Interviewer: The target is an ArnR1-like winged helix-turn-helix domain-containing protein from the TACK group.

Target sequence: MVLVWNVAYMRSSFEIIAEILTTAKNGAKKTRIMYRCGLSYKFVQKYLDLLLETGLLMTGSSYHTTDKGMGFLRKYQNLELLLNTS

Starting minibinder: MSMLEIVAEVIAENPDEDPWDVLELAIERLEEAGFVTGEELEEALELAREARRKGDKMANLALATKHPKDMLFVIAFLYSDVQELMRREAQ

Folding the sequences together gives this model.
């Protein structure tokens, strides 16, 4: 059996995306997203730009997770659940 | 082996290869292991090649990390039927 130790001290990109989408469900400003997700200003902006471009987030007075973003989040959460039962 | 372990092994065996090439190898290995049928393999490879050709930004970001979980999730998000395969593994 081969054990892979890549999750214990490094978050995956999808995990970071899921944390952002969760934080922004009911609206969140950039600084709250940074704090909740533990991301620097540069790193959070990279993810926010991607999420806006792909339509998973929208922006106005704050960042909000779109219906498409909620769908992505549900798929991610289901996959995480299945991985935990393996 | 679990799907995640298979993907991790393929990544480890191919440290210098283009992540998109490694993704295709991982899909093939999942088929060899019985997680993916031959029909699902063909569809998954077609979708992976299309995403690569179009420069899918989410996939590019995820694959560049070489994180096995990211690669497995790219497979699962590209191919609507792969979530069912992961459900089969959990049972």
């Amino acid at each position: 059996m081969v054990l892979v130790w890549n999750v214990a001290y490094m978050r995956s990109s999808f995990e970071i995306i899921a944390e952002i989408l969760t934080t922004a469900k009911n609206g969140a400003k950039k600084t709250r997203i940074m704090y909740r997700c533990g991301l620097s200003y540069k790193f959070v902006q990279k993810y926010l730009d991607l999420l806006l471009e792909t339509g998973l987030l929208m922006t106005g007075s704050s960042y909000h997770t779109t219906d498409k973003g909620m769908g992505f989040l549900r798929k991610y959460q289901n996959l995480e659940l299945l991985l935990n039962t393996s | 082996m679990s799907m995640l372990e298979i993907v991790a092994e393929v990544i480890a065996e191919n440290p210098d290869e283009d992540p998109w090439d490694v993704l295709e190898l991982a899909i093939e290995r999942l088929e060899e292991a019985g997680f993916v049928t031959g029909e699902e393999l063909e569809e998954a490879l077609e979708l992976a090649r299309e995403a690569r050709r179009k420069g899918d930004k989410m996939a590019n970001l995820a694959l560049a990390t070489k994180h096995p979980k990211d690669m497995l999730f790219v497979i699962a998000f590209l191919y609507s039927d792969v979530q069912e395969l992961m459900r089969r593994e959990a049972q």

Designer: Every structure and binding outcome here is computed rather than measured.

Interviewer: What does H67→I/P68→N/F77→V do to the binder?

Designer: H67 touches target S12 and hydrogen-bonds to the target's M10 backbone, P68 has no stable target contact, and F77 lies against target F14, F72, K75 and L79. Predicted binding is greatly reduced, with no reliable placement of the binder. Lost hydrogen bonding or aromatic packing could be responsible.

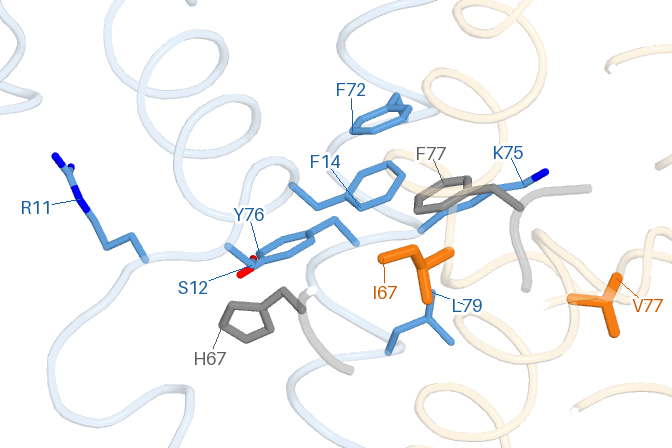
F77→V and H67→I overlaid on the starting pose, with old side chains gray, new ones orange and target residues, including S12, F14 and F72, blue. Only one of the repeated predictions is pictured each time, with dashes for its possible hydrogen bonds; the text counts only contacts that most of the models share.

Interviewer: The start remains our template, then. What about P68→N/F77→V/Q83→D?

Designer: Two substitutions recur, joined by one at binder Q83, which rests on target K75 and L79. The predicted effect is strongly negative, and the bound arrangement is uncertain. Keeping binder H67 is evidently not enough.

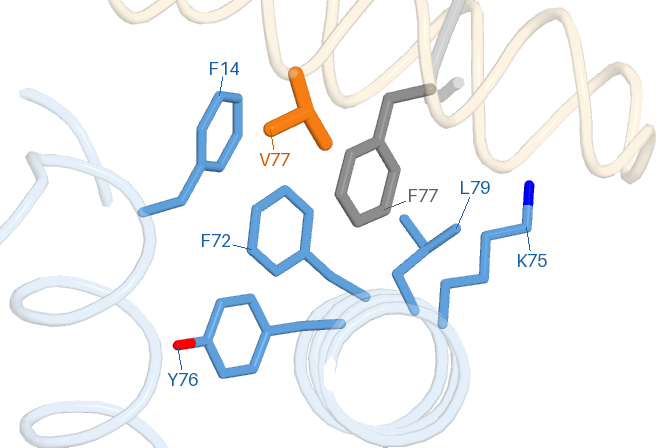
F77→V overlaid on the template's pose near target F14, F72 and L79.

Interviewer: And M58→Y/F73→I/F77→Y?

Designer: M58, in helix 4, touches target F14, I17 and L50. F73, a turn from F77 in helix 5, meets target F14, Y76, L79 and L83. This design is predicted to be harmful. The binder shifts and its Y58 hydrogen-bonds to target T54, but I73 loses target L79 and L83, while Y77 only grazes target F72. The thinner packing along helix 5 may outweigh the new bond.

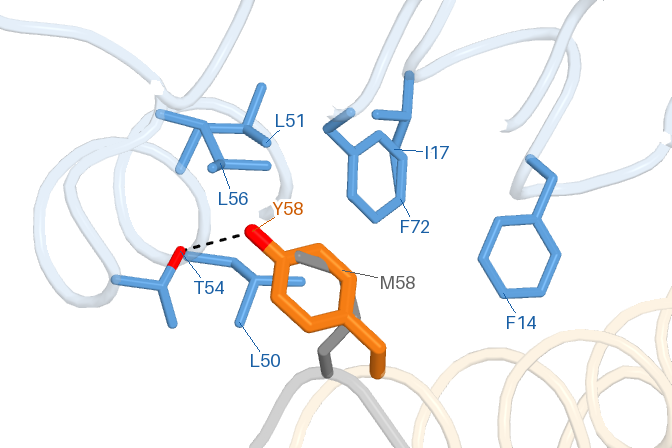
M58→Y among target I17, L50, L51, T54 and L56.

Interviewer: How does D70→I/F77→V/E89→H fare?

Designer: Binder D70 hydrogen-bonds to the backbone of target S13 and F14 and to that serine's side chain, while E89 just brushes target S86. Predicted binding is sharply reduced, leaving no dependable pose. Isoleucine cannot make aspartate's bonds, though F77→V is again a suspect.

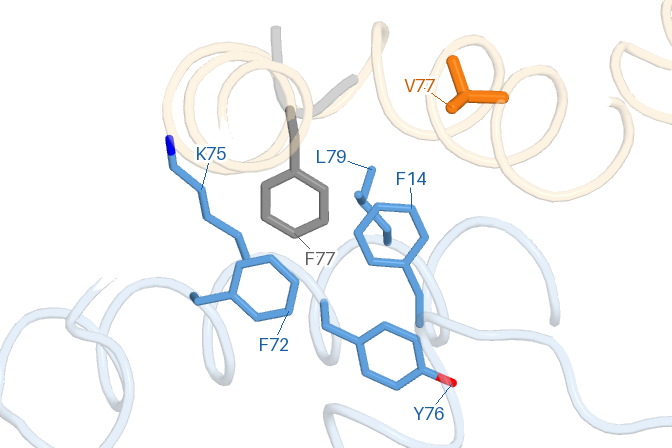
F77→V superimposed on the template's pose beside target F14, K75 and L79.

Interviewer: What about V74→M alone?

Designer: V74 contacts target F14 from helix 5. The substitution is predicted to be harmless but no improvement, so valine stays. Methionine touches the same ring, suggesting that extra length is tolerated and adds little.

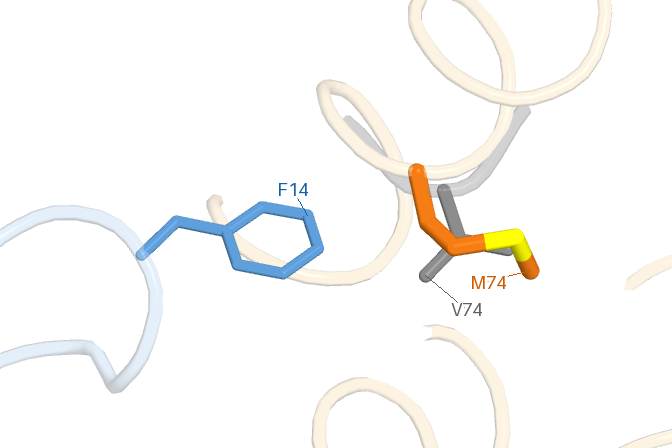
V74→M beside target F14.

Interviewer: And M58→L/D70→L/E89→Q?

Designer: These replace the methionine against target I17 and L50, the aspartate bonded to target S13 and F14, and the glutamate near target S86. The predicted effect is severely negative, without a trustworthy pose. With binder F77 intact, losing D70's hydrogen bonds is a plausible cause, though it isn't isolated.

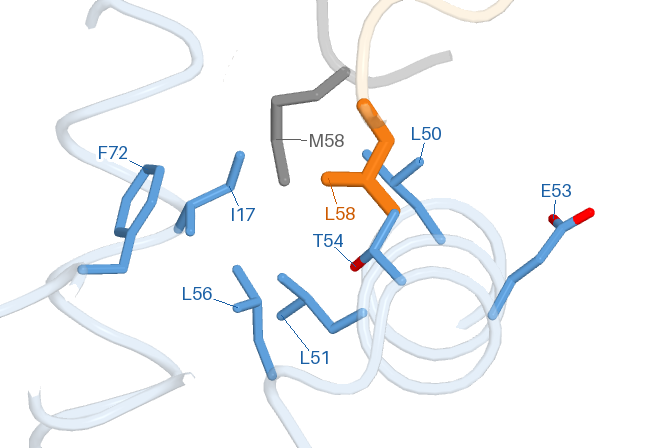
M58→L laid over the template's pose near target I17, L50 and T54.

Interviewer: What happens with A62→E?

Designer: A62, in helix 4, sits against target F14. This substitution alone is predicted to be very harmful, and the binder has no convincing placement. A larger, charged side chain probably crowds the ring and is costly to bury.

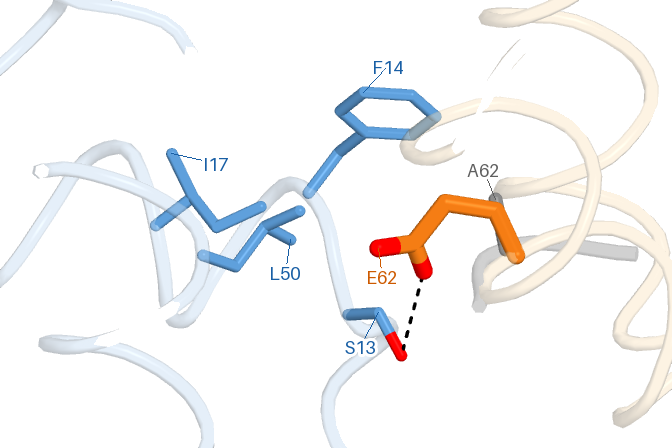
A62→E overlaid on the template's pose near target S13, F14 and I17.

Interviewer: And K69→R?

Designer: K69, early in helix 5, forms a salt bridge with target E80 and touches target L83. Predicted binding is essentially unchanged, so the template stands. Arginine keeps the bridge and loses the leucine contact, while binder D70 gains a hydrogen bond to target S12. The two positive side chains seem interchangeable here.

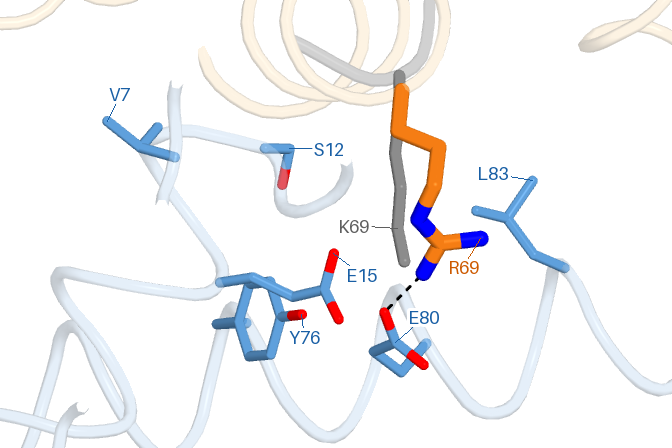
K69→R near target E80 and L83.

Interviewer: What about K69→D/F73→M/V74→L?

Designer: These replace that bridging lysine and two residues touching target F14. Predicted binding is greatly improved, and this becomes the template. The salt bridge disappears and L74 only skims target F14, but M73 keeps phenylalanine's partners and adds target E80. The binder shifts, bringing its L72 and A76 against target L83. Flexible methionine may let helix 5 settle better, although no single substitution can take the credit.

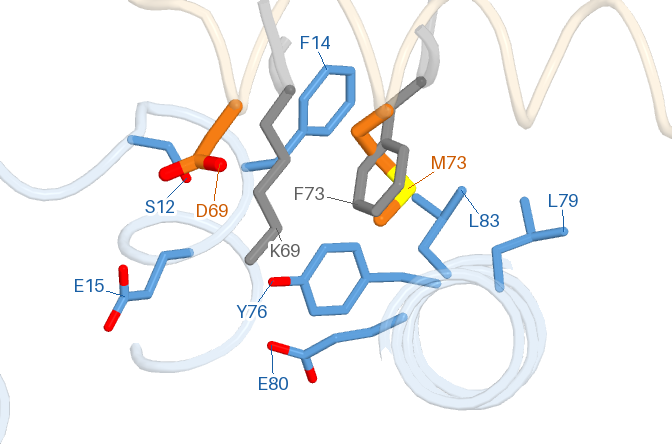
F73→M and K69→D with target S12, F14, Y76, E80 and L83.

Interviewer: From there, what does L61→Q/T65→S/M73→F do?

Designer: In helix 4, L61 contacts target S13, Y47 and L50, and T65 lightly touches target S13. M73 spans target F14, Y76, L79, E80 and L83. The predicted effect is negative. Q61 hydrogen-bonds to target S13 but loses target Y47, and although F73 keeps methionine's partners, binder A76 leaves target L83. Either helix may fit less snugly.

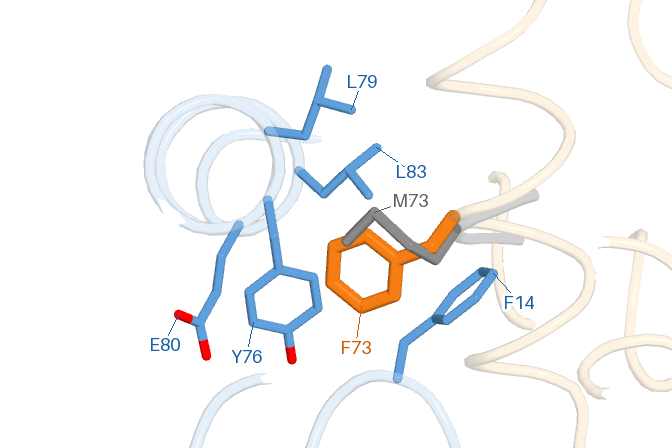
M73→F among target F14, Y76, L79, E80 and L83.

Interviewer: And M73→I by itself?

Designer: That changes only the methionine lying between target F14 and the target helix carrying Y76 and L83. Predicted binding is reduced. Isoleucine misses target E80, the pose moves, and binder L72 and A76 both lose target L83. A long, unbranched side chain seems to suit this spot better than a shorter, branched one.

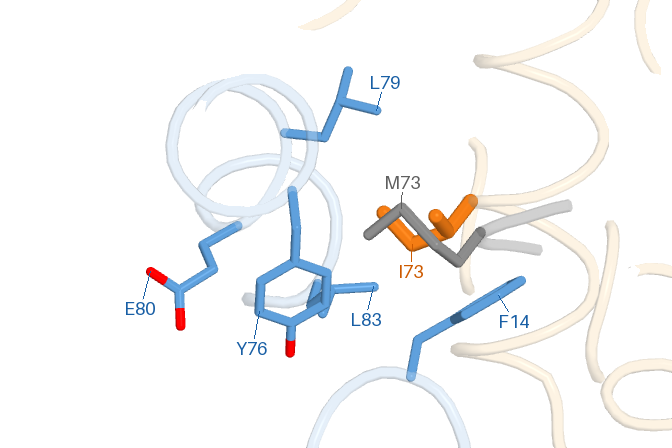
M73→I near target F14, Y76, E80 and L83.

Interviewer: How about F77→R?

Designer: In this template, F77 nestles among target F14, F72, K75, Y76 and L79. Arginine is predicted to be highly harmful, and no reliable complex emerges. It likely fits poorly into that largely nonpolar patch, and would bring positive charge near target K75.

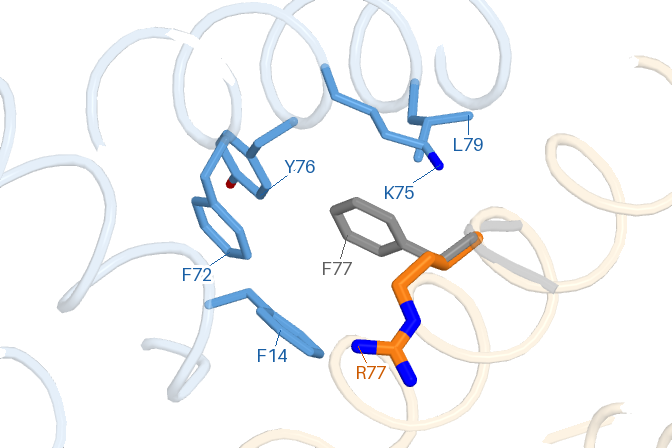
F77→R superimposed on the template's pose among target F14, F72, K75, Y76 and L79.

Interviewer: And L61→F?

Designer: The leucine lies against target S13, Y47 and L50. Phenylalanine is predicted to be helpful and is carried forward. It keeps those partners and reaches target K46, while binder M58 trades target T54 for target F14. The broader ring probably covers more of the target helix.

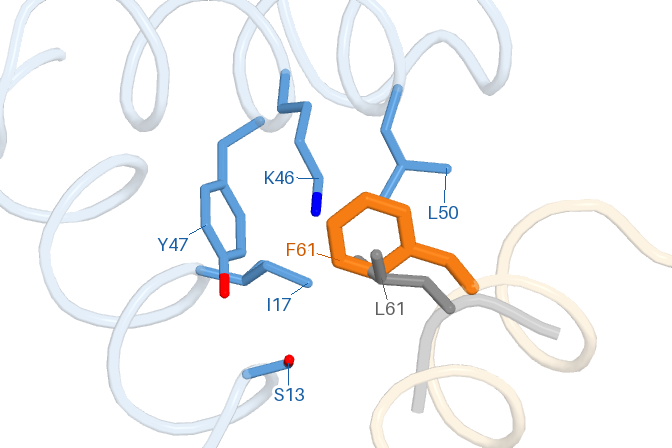
L61→F beside target S13, K46, Y47 and L50.

Interviewer: What comes of T65→D/H67→N/M73→I?

Designer: T65 grazes target S13, H67 touches target S12 from the binder's loop, and M73 still stretches from target F14 to L83. Predicted binding is reduced. D65 makes no lasting contact and N67 retains target S12, but I73 keeps only target F14 and Y76. That fits isoleucine's earlier result, though the other substitutions may contribute.

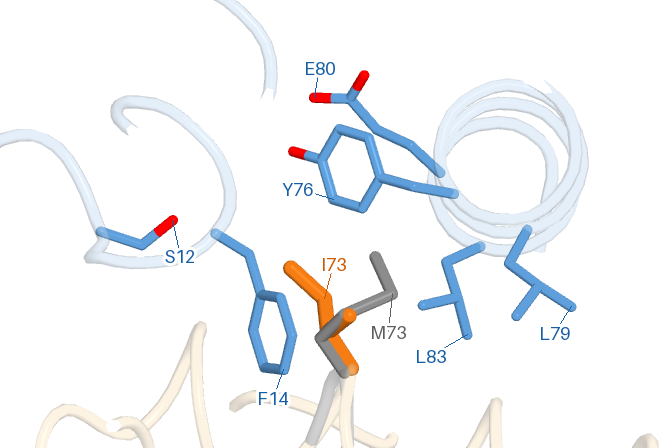
M73→I with target F14, Y76, L79 and L83.

Interviewer: And K57→Y/F61→W/T65→N?

Designer: Along helix 4, K57 touches target E53, F61 covers target S13, K46, Y47 and L50, and T65 brushes that same serine. Together they have a negative predicted effect. Yet Y57 adds target L50 and T54, and both W61 and N65 hydrogen-bond to target S13. The contacts don't explain this result.

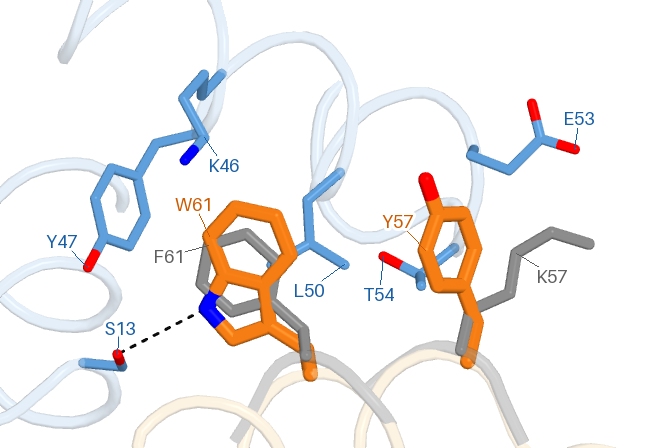
F61→W and K57→Y near target S13, Y47, L50, E53 and T54.

Interviewer: What about A12→F/A44→M/L74→V?

Designer: The alanines, in binder helices 1 and 3, have no consistent target contact, and L74 only just reaches target F14. Predicted binding is improved, making this the template. Binder F12 and M44 stay off the interface, but the restored V74 rests against target F14, and M58 gains target T54 and L56. Valine may fit better, or the other substitutions may act through the binder's fold.

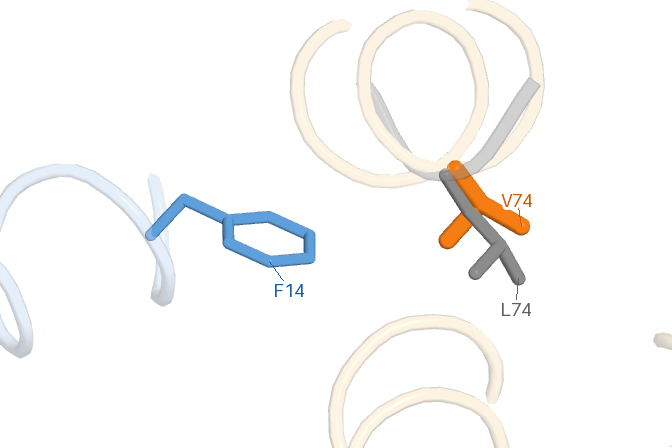
L74→V next to target F14.

Interviewer: And A62→Y/H67→S/D70→T?

Designer: A62 touches target F14, while H67 and D70 hydrogen-bond to the target backbone at M10, S13 and F14. The design is predicted to be very harmful, with its placement unresolved. Tyrosine may be too bulky, and serine and threonine may not reproduce those bonds.

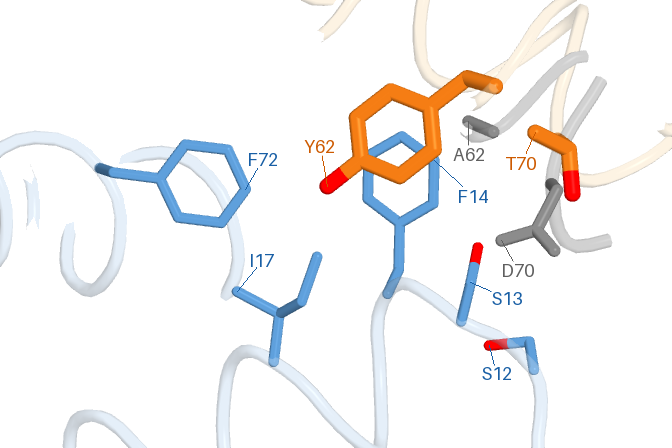
D70→T and A62→Y overlaid on the template's pose near target S12, S13 and F14.

Interviewer: Which design is best overall?

Designer: The one carrying A12→F/A44→M/L61→F/K69→D/F73→M, whose predicted binding is greatly improved over the start.

Its sequence: MSMLEIVAEVIFENPDEDPWDVLELAIERLEEAGFVTGEELEEMLELAREARRKGDKMANFALATKHPDDMLMVIAFLYSDVQELMRREAQ

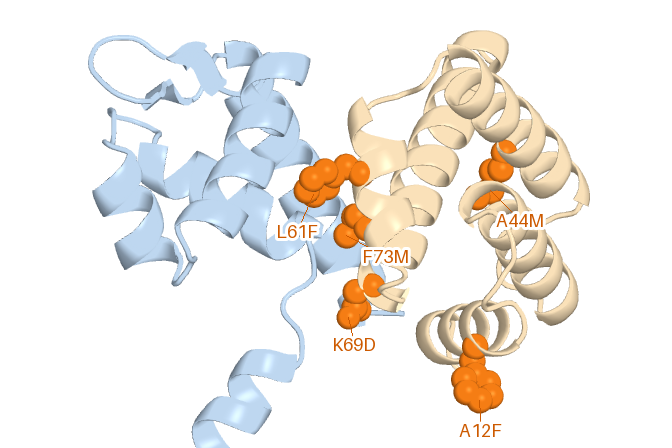
The whole final complex, with the target pale blue, the binder pale orange and side chains that differ from the start as orange spheres.

Interviewer: What does this target want from a binder?

Designer: The predictions favor nonpolar packing around target F14, from a small alanine at binder position 62, valine at 74, methionine at 73 and phenylalanine at 77. The last two also lie along the target helix bearing Y76, L79 and L83, supported by binder L72 and A76. From helix 4, binder M58 and F61 cover target L50 and its neighbors.

The favored design has polar contacts too. Binder D70 bonds to the backbone at the start of the target's S13 helix, a natural site for a negative charge, and H67 bonds to the target's M10 backbone. Their importance is inferred, since neither is changed alone. Binder D81 pairs with target K75, whereas a salt bridge to target E80 appears dispensable.

The predictions argue against glutamate at binder position 62, arginine at 77 and isoleucine at 73. Less directly, they also disfavor bulk at 62, shrinking F77 and replacing D70.